# Reshaping an antibody against a transfer agent protein

Our target was a Transfer Agent protein from Alphaproteobacteria: MVNRYRGEVALMVEGRALPMRLTLGALAELEHAFSVESLPALGERFATGQLSSRDIVRILGAGLRGGGGALSDDAVAQLAFDGGLNGAIAAAINLLDATFAPAGQGESPRPPSPPVP

The starting binder was an antibody Fv: VH: EVQLVQSGAEVKKPGASVKVSCKASGYTSTYLLGHWVRQAPGQGLEWIGGIFTPFGLIKYRQKFQGRVTMTADTSTSTVYMELSSLRSEDTAVYYCARPTFFFSDESVIAFLDVWGQGTLVTVSS VL: DVQVTQSPSSLSASVGDRVTITCRSSQSLLNDNGNNYLSWYLHKPGKAPQLLIYEASNRASGVPDRFSGSGSGTDFTLTISSLQPEDFATYYCMQNYQFPFTFGQGTKVEIK

This is the structural model for those sequences.
């Protein structure tokens, strides 16, 4: 179950919704892994397209662990993402946006749907 | 599939402002990303700035800082660029463009492959 | 800011000619991930720019095989192996390594 008020989003895997959230610990993981000091700096990597598949896996893994899961990044890399790799990218963007976006950006936050091709 | 449709041509006097819209059709994502590029007569392409609604990320080329404002309305899938204190040298065709994300080998790539039709802005006395 | 400079500014060529355009960056565009963040665009009057090459060497969807990109770091080349009538246009390189994104000044390819 995803709690929108806690910045939780869902990762869709084989029709199942896995909760993700960037807790303070998960944010620290990402800042260390990417050698960045803030989410806006990571956002620039999305805007410039300077990301690898491994970077997407790191973001999703941190989010899944923050959401209560125990999967390693290697295990996350093996998941069959709904919408394939584009679905994984969209989920990573939505996770970061749910964490960074100011309150009141429209209606109450809820899990984003997978991207529609 | 994805098309960017811009607002129509505008004629402005020096000192005025112009706001150009760029609406995406066939686009169903919960985020918007838009870049603005212009070409003045006899000149090359010039990047003005970009907006990416997640993270509140907005970047402007420094020469436009203070005169340009980029905004987005996710409910209508529209990005806007407003340029104020217009000068004759701002006469140009203004394009919006957005990147497509895709995987190439071990990389996620974003490049400007979808462009609007262009909006002519003429600044004359 | 990263500067990118094209050479030549213009050239005249005949159908069937091999055309080479160079782009030089003021700093390396090679990321730690092994990709070069340089792209090439074609632009004709009255039309939107069209992406030809991304990440220095990859053809965009629908771009003919006669277009190829090469180079790494600071020096890049766009090659048209056999110029066709529809290839007379202005060509731009652009770096998307860091903000602000910057274009080369353009290379106009004209019919001889």
């Amino acid at each position: 179950m995803v709690n929108r008020y806690r910045g939780e989003v869902a990762l869709m895997v084989e029709g199942r919704a896995l909760p993700m959230r960037l807790t303070l610990g998960a944010l620290a993981e990402l800042e260390h892994a990417f050698s960045v000091e803030s989410l806006p700096a990571l956002g620039e990597r999305f805007a410039t397209g300077q990301l690898s598949s491994r970077d997407i896996v790191r973001i999703l893994g941190a989010g899944l662990r923050g959401g209560g899961g125990a999967l390693s990044d290697d295990a996350v890399a093996q998941l069959a993402f709904d919408g394939g790799l584009n679905g994984a990218i969209a989920a990573a963007i939505n996770l970061l946006d749910a964490t960074f976006a100011p309150a009141g950006q429209g209606e109450s936050p809820r899990p984003p749907s997978p991207p529609v091709p | 599939e994805v098309q960017l449709v811009q607002s129509g041509a505008e004629v402005k006097k020096p000192g005025a402002s112009v706001k150009v819209s760029c609406k995406a059709s066939g686009y169903t994502s919960t985020y918007l990303l838009g870049h603005w590029v212009r070409q003045a007569p006899g000149q090359g392409l010039e990047w003005i700035g970009g907006i990416f609604t997640p993270f509140g990320l907005i970047k402007y080329r420094q020469k436009f800082q203070g005169r340009v404002t980029m905004t987005a309305d996710t409910s209508t899938s529209t990005v806007y660029m407003e340029l104020s204190s217009l000068r004759s040298e701002d006469t140009a065709v203004y394009y919006c463009a957005r990147p497509t994300f895709f995987f190439s080998d071990e990389s996620v790539i974003a490049f400007l492959d979808v462009w609007g039709q262009g909006t002519l802005v003429t600044v004359s006395s | 800011d990263v500067q990118v400079t094209q050479s030549p500014s213009s050239l005249s060529a005949s159908v069937g000619d091999r055309v080479t355009i160079t782009c030089r960056s003021s700093q390396s565009l090679l990321n730690d991930n092994g990709n070069n963040y340089l792209s090439w665009y074609l632009h004709k009057p009255g039309k939107a720019p069209q992406l030809l090459i991304y990440e220095a060497s990859n053809r965009a969807s629908g771009v003919p095989d006669r277009f190829s990109g090469s180079g790494s770091g600071t020096d890049f080349t766009l090659t048209i192996s056999s110029l066709q009538p529809e290839d007379f246009a202005t060509y731009y390189c652009m770096q998307n390594y860091q903000f602000p994104f910057t274009f080369g000044q353009g290379t106009k390819v004209e019919i001889k």

The site combined a largely hydrophobic helical surface, including F46, I89, I93 and F100, with a short strand at Q50–S52. Target residues carry no prefix, while H: and L: mark the binder's heavy and light chains, each numbered sequentially.

Every structure and binding outcome here came from computation, not experiment. Each variant was compared with its parent, the best design so far.

## 1. H:H35T and H:P54N

H:H35 had no steady target contact, while H:P54 rested against I93 and D97. This variant was predicted to bind less avidly than the parent. No reliable pose emerged, so contacts offered no explanation, though losing proline may have loosened CDR-H2.

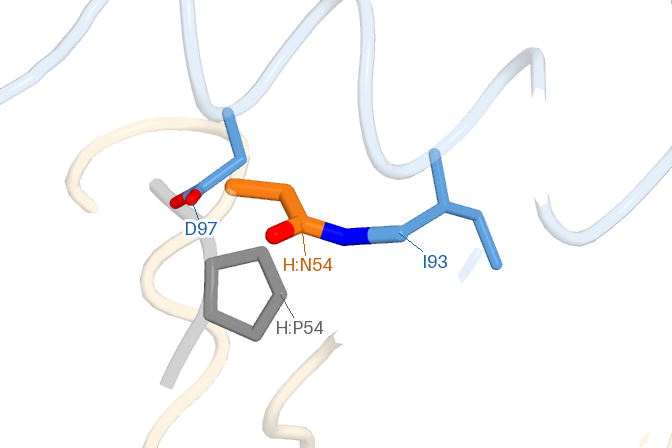
H:P54N beside I93 and D97, with the old side chain gray, the new one orange and target residues blue. Dashes in these pictures mark polar contacts in a single prediction; a bond that most other predictions lack is treated as absent in the text.

## 2. H:E106S and L:Y37T

H:E106 shared a backbone hydrogen bond with S53; L:Y37 lay against G49 and Q50, hydrogen-bonding to the G49 backbone. Predicted affinity was retained, and the parent stayed. Serine kept the S53 bond, which needed only main-chain atoms. Threonine merely grazed T48, but L:N31 switched its bond from Q50 to G49, perhaps compensating.

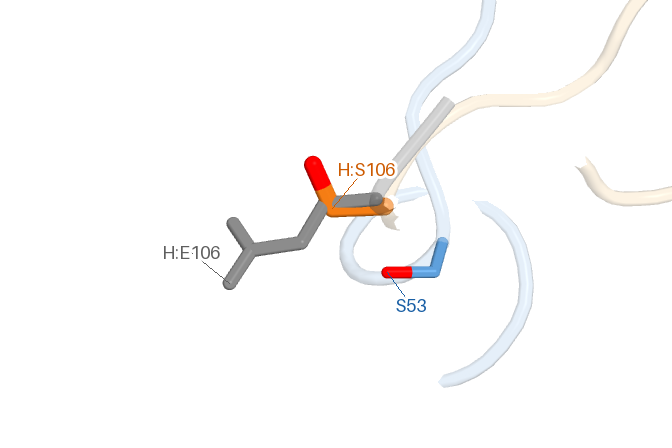
H:E106S beside S53.

## 3. H:F55E and L:Y97R

H:F55 sat against G43, L96 and F100, and the L:Y97 backbone bonded to Q50. Together, the mutations weakened computed affinity. The binder could not be placed reliably. A charge facing that hydrophobic patch was plausibly costly, though either mutation could have been responsible.

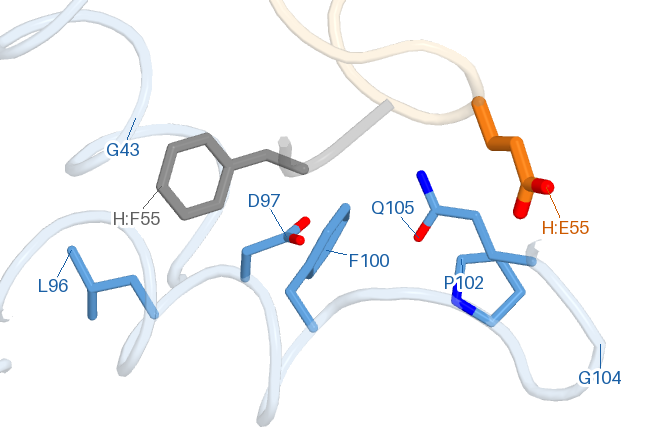
H:F55E overlaid on the parent's pose, near G43, L96 and F100.

## 4. H:T30N and H:E106D

H:T30 hydrogen-bonded to N94, and H:E106 to the S53 backbone. With these mutations, the binder was expected to bind about as well, so the parent stayed. Asparagine only brushed N94, while aspartate kept the backbone bond, again suggesting that glutamate itself was dispensable.

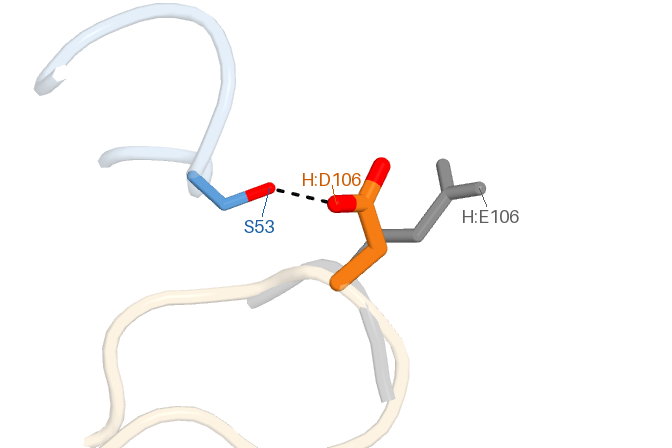
H:E106D beside S53.

## 5. H:F52Y and H:F55V

H:F52 contacted F46, A47 and I93, while H:F55 met G43, L96 and F100. Predicted recognition was poorer than in the parent. Without a trustworthy pose, we could only guess that the added hydroxyl or the smaller valine fitted this nonpolar surface badly.

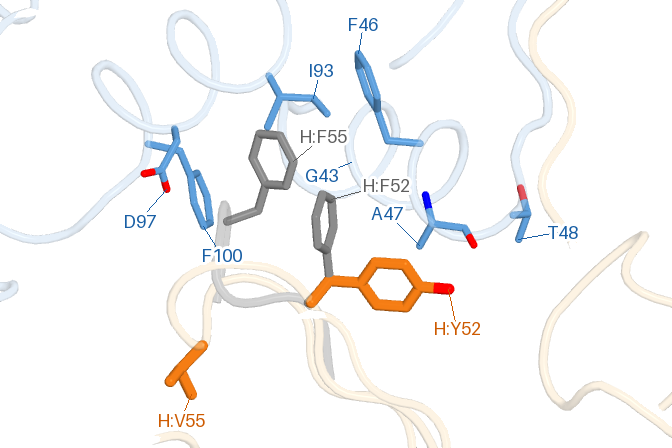
H:F52Y and H:F55V overlaid on the parent's pose, near G43, F46, A47, I93 and F100.

## 6. H:F103A and H:V108L

In CDR-H3, H:F103 leaned on S53 and L85; H:V108 touched L51, I56 and I89 and paired backbones with L51. This variant was predicted to bind far more avidly, and became the parent.

Leucine kept valine's contacts and added S52, S53 and L85, while alanine only skimmed L85. The H:F101 backbone also gained a bond to N86. The longer leucine probably filled space that phenylalanine had vacated, but neither mutation was tested alone.

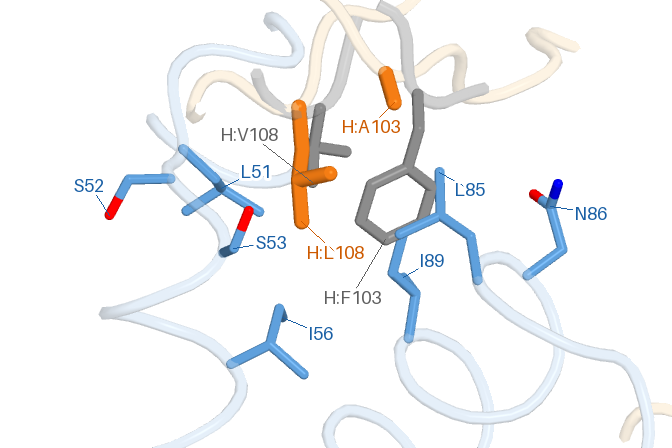
H:F103A and H:V108L among L51, S52, S53, I56, L85 and I89.

## 7. H:E106L and L:N96L

H:E106 held S53 through its backbone, and L:N96 lightly touched T48. Modelled affinity diminished. The backbone pairing and the light T48 contact survived, but another bond to S53 disappeared, and the pose shifted, separating H:F52 from F46 and I93. Since serine and aspartate had been tolerated, H:106 may prefer polarity, although L:N96L could equally have been responsible.

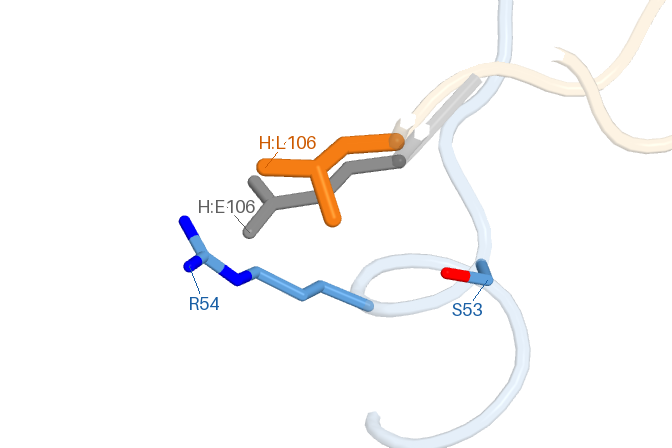
H:E106L beside S53 and R54.

## 8. H:Y31G and H:L32I

In CDR-H1, H:Y31 lay against A90 and I93, while H:L32 had no lasting contact. The pair improved predicted affinity and was carried forward.

Both new residues touched the target only lightly, but the pose shifted. H:L33 reached I93, H:T53 bonded to D97 and the H:T30 backbone bonded to N94, while H:F52 left F46 and I93. Removing the bulky ring may have let neighbors settle against the helix, though isoleucine's share remained unknown.

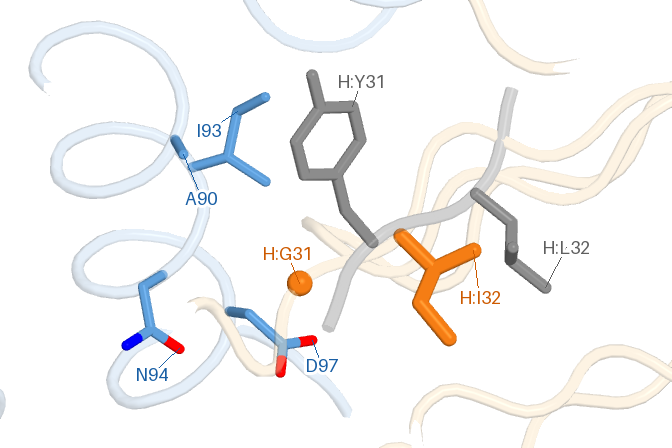
H:Y31G and H:L32I near A90, I93, N94 and D97.

## 9. H:A110G and L:Y97F

H:A110 and L:Y97 bonded through their backbones to G49 and Q50, respectively. With both replaced, the binder was expected to bind far worse. Both bonds persisted, so local contacts did not explain the drop. Elsewhere, H:L33 lost I93 and H:T53 lost D97; perhaps glycine's flexibility or the missing hydroxyl unsettled the loops.

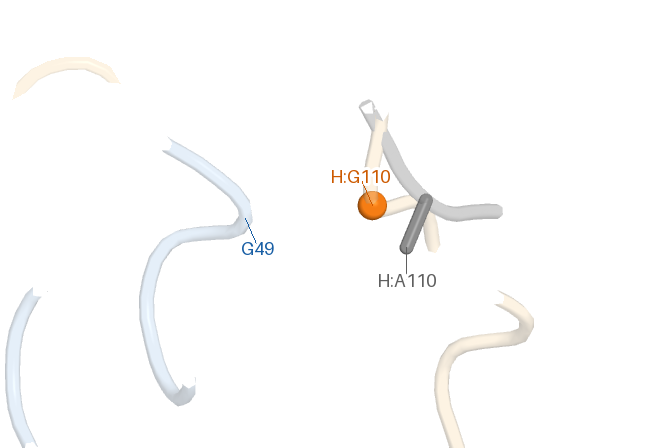
H:A110G beside G49.

## 10. H:F102R and L:Y37R

H:F102 just reached L85, while L:Y37 covered G49 and Q50 and bonded to G49. Computed recognition was poorer than in the parent. L:R37 bonded to the T48 and G49 backbones but no longer lay against G49, and H:R102 found no steady partner. The extra hydrogen bonding possibly failed to repay the cost of bringing charges near the interface.

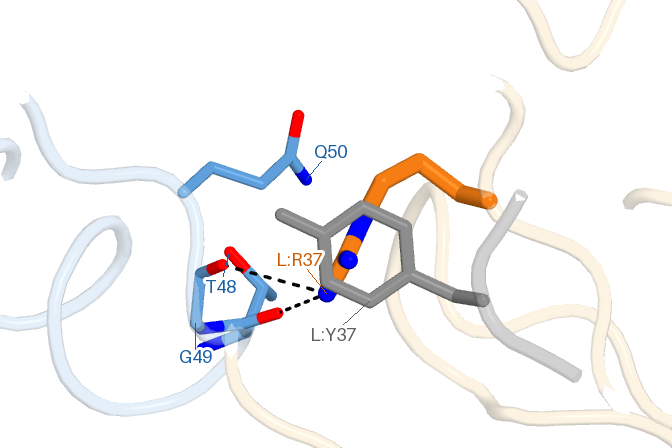
L:Y37R beside T48, G49 and Q50.

## 11. H:G56R and H:F102D

H:G56 and H:F102 made glancing contact with P102 and L85, respectively. This variant was predicted to bind less avidly. Arginine settled against P102, aspartate made no stable contact, and the shifted pose lost contacts with I93 and D97. Both charged replacements of H:F102 had accompanied losses, hinting that its ring supported the loop.

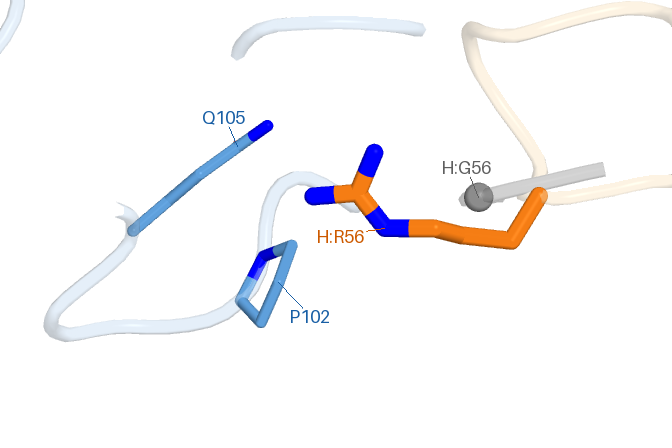
H:G56R near P102 and Q105.

## 12. H:F101K and H:L108Y

H:F101 touched L51 and I89 and bonded to N86; H:L108 nestled between the strand and I56, L85 and I89. Predicted affinity fell sharply. In a shifted pose, lysine only brushed N86, and tyrosine kept just I89, losing the L51 backbone bond. This hydrophobic patch probably suited the charge, the larger ring, or both, poorly.

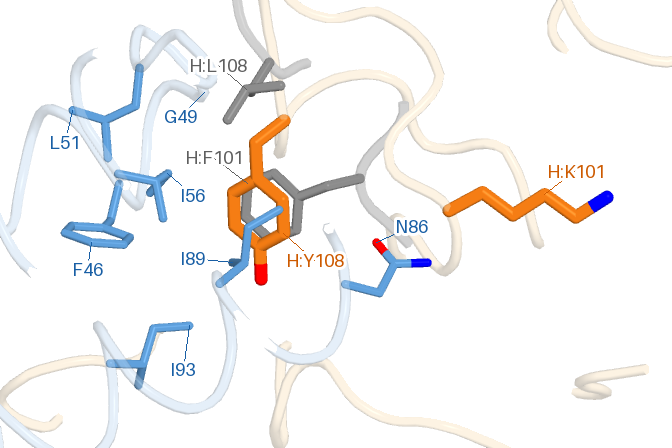
H:F101K and H:L108Y near L51, I56, N86 and I89.

## 13. H:F55M and H:F101I

In this parent, H:F55 contacted L39, G43 and F100, while H:F101 engaged L51, N86 and I89. The mutations greatly weakened modelled affinity. Methionine lost L39, isoleucine scarcely reached I89, and the pose moved. Hydrophobicity alone seemed insufficient; one or both positions may have needed a broad aromatic face.

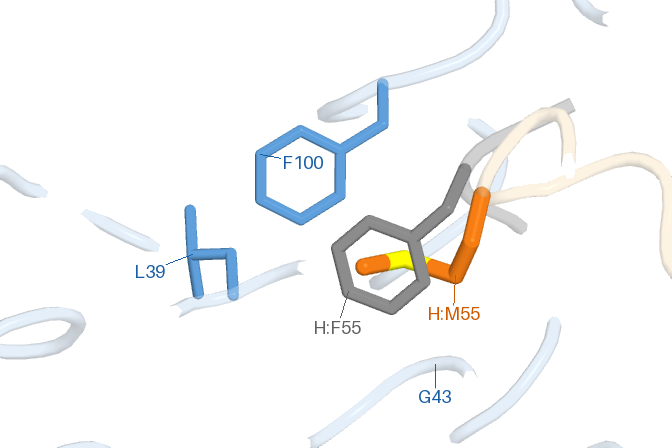
H:F55M beside L39, G43 and F100.

## 14. H:G56M and H:F101W

H:G56 grazed P102, and H:F101 lay against L51 and I89, its backbone bonded to N86. The binder was expected to bind about the same, and the parent stayed. Methionine rested on P102, while tryptophan kept the old contacts and extended to F46, G49 and L85. A larger aromatic apparently fitted, but the added contact brought no net predicted gain.

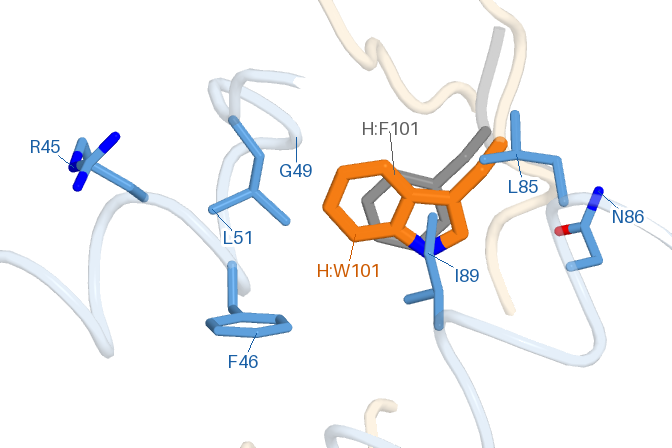
H:F101W among F46, G49, L51, L85, N86 and I89.

## 15. H:F55H and H:G56S

H:F55 sat against L39, G43 and F100, with H:G56 just touching P102. Predicted recognition was far poorer than in the parent. Both new residues hydrogen-bonded to D97, and serine touched F100, but histidine left the hydrophobic patch as the pose shifted. Polar bonds, which compete with water, probably could not replace that buried surface.

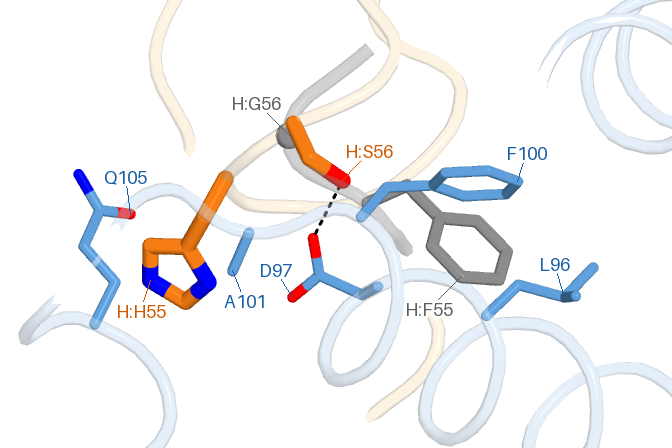
H:F55H and H:G56S near L96, D97 and F100, with the parent overlaid on the variant's pose.

## What the target wanted

The best design was variant 8, carrying H:Y31G, H:L32I, H:F103A and H:V108L, and it was predicted to bind far better than the start: VH: EVQLVQSGAEVKKPGASVKVSCKASGYTSTGILGHWVRQAPGQGLEWIGGIFTPFGLIKYRQKFQGRVTMTADTSTSTVYMELSSLRSEDTAVYYCARPTFFASDESLIAFLDVWGQGTLVTVSS VL: DVQVTQSPSSLSASVGDRVTITCRSSQSLLNDNGNNYLSWYLHKPGKAPQLLIYEASNRASGVPDRFSGSGSGTDFTLTISSLQPEDFATYYCMQNYQFPFTFGQGTKVEIK

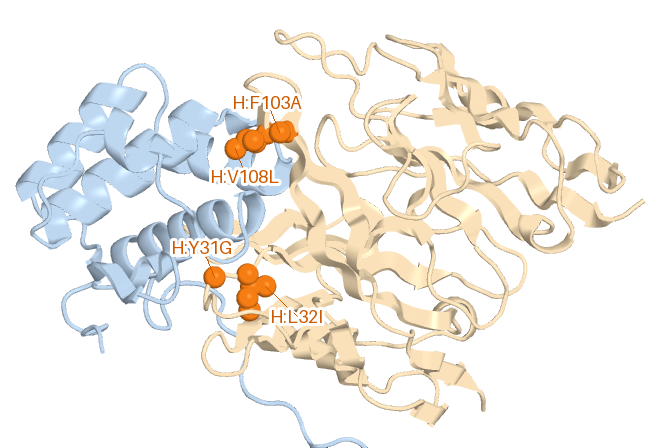
The final complex, with the target pale blue, the binder pale orange and side chains that differ from the start as orange spheres.

The predictions favored well-fitted hydrophobic anchors: phenylalanine at H:55 against L39, G43 and F100, an aromatic at H:101 against L51 and I89, and leucine at H:108 among L51, I56, L85 and I89. They also favored small residues at H:31 and H:103, although every preference came from paired mutations.

Around those anchors, the backbones of H:106, H:108 and H:110 held S53, L51 and G49, with H:106 tolerating shorter polar side chains. H:T30 and H:T53 hydrogen-bonded to N94 and D97, H:K59 formed a salt bridge with E44, and light-chain aromatics covered A47 through Q50.

The predictions disfavored charged or nonaromatic replacements at H:55, H:101 and H:102, a bulky ring at H:108, and trading hydrophobic fit for extra hydrogen bonds. They also argued for keeping H:P54 and H:A110, which may have held their loops in shape.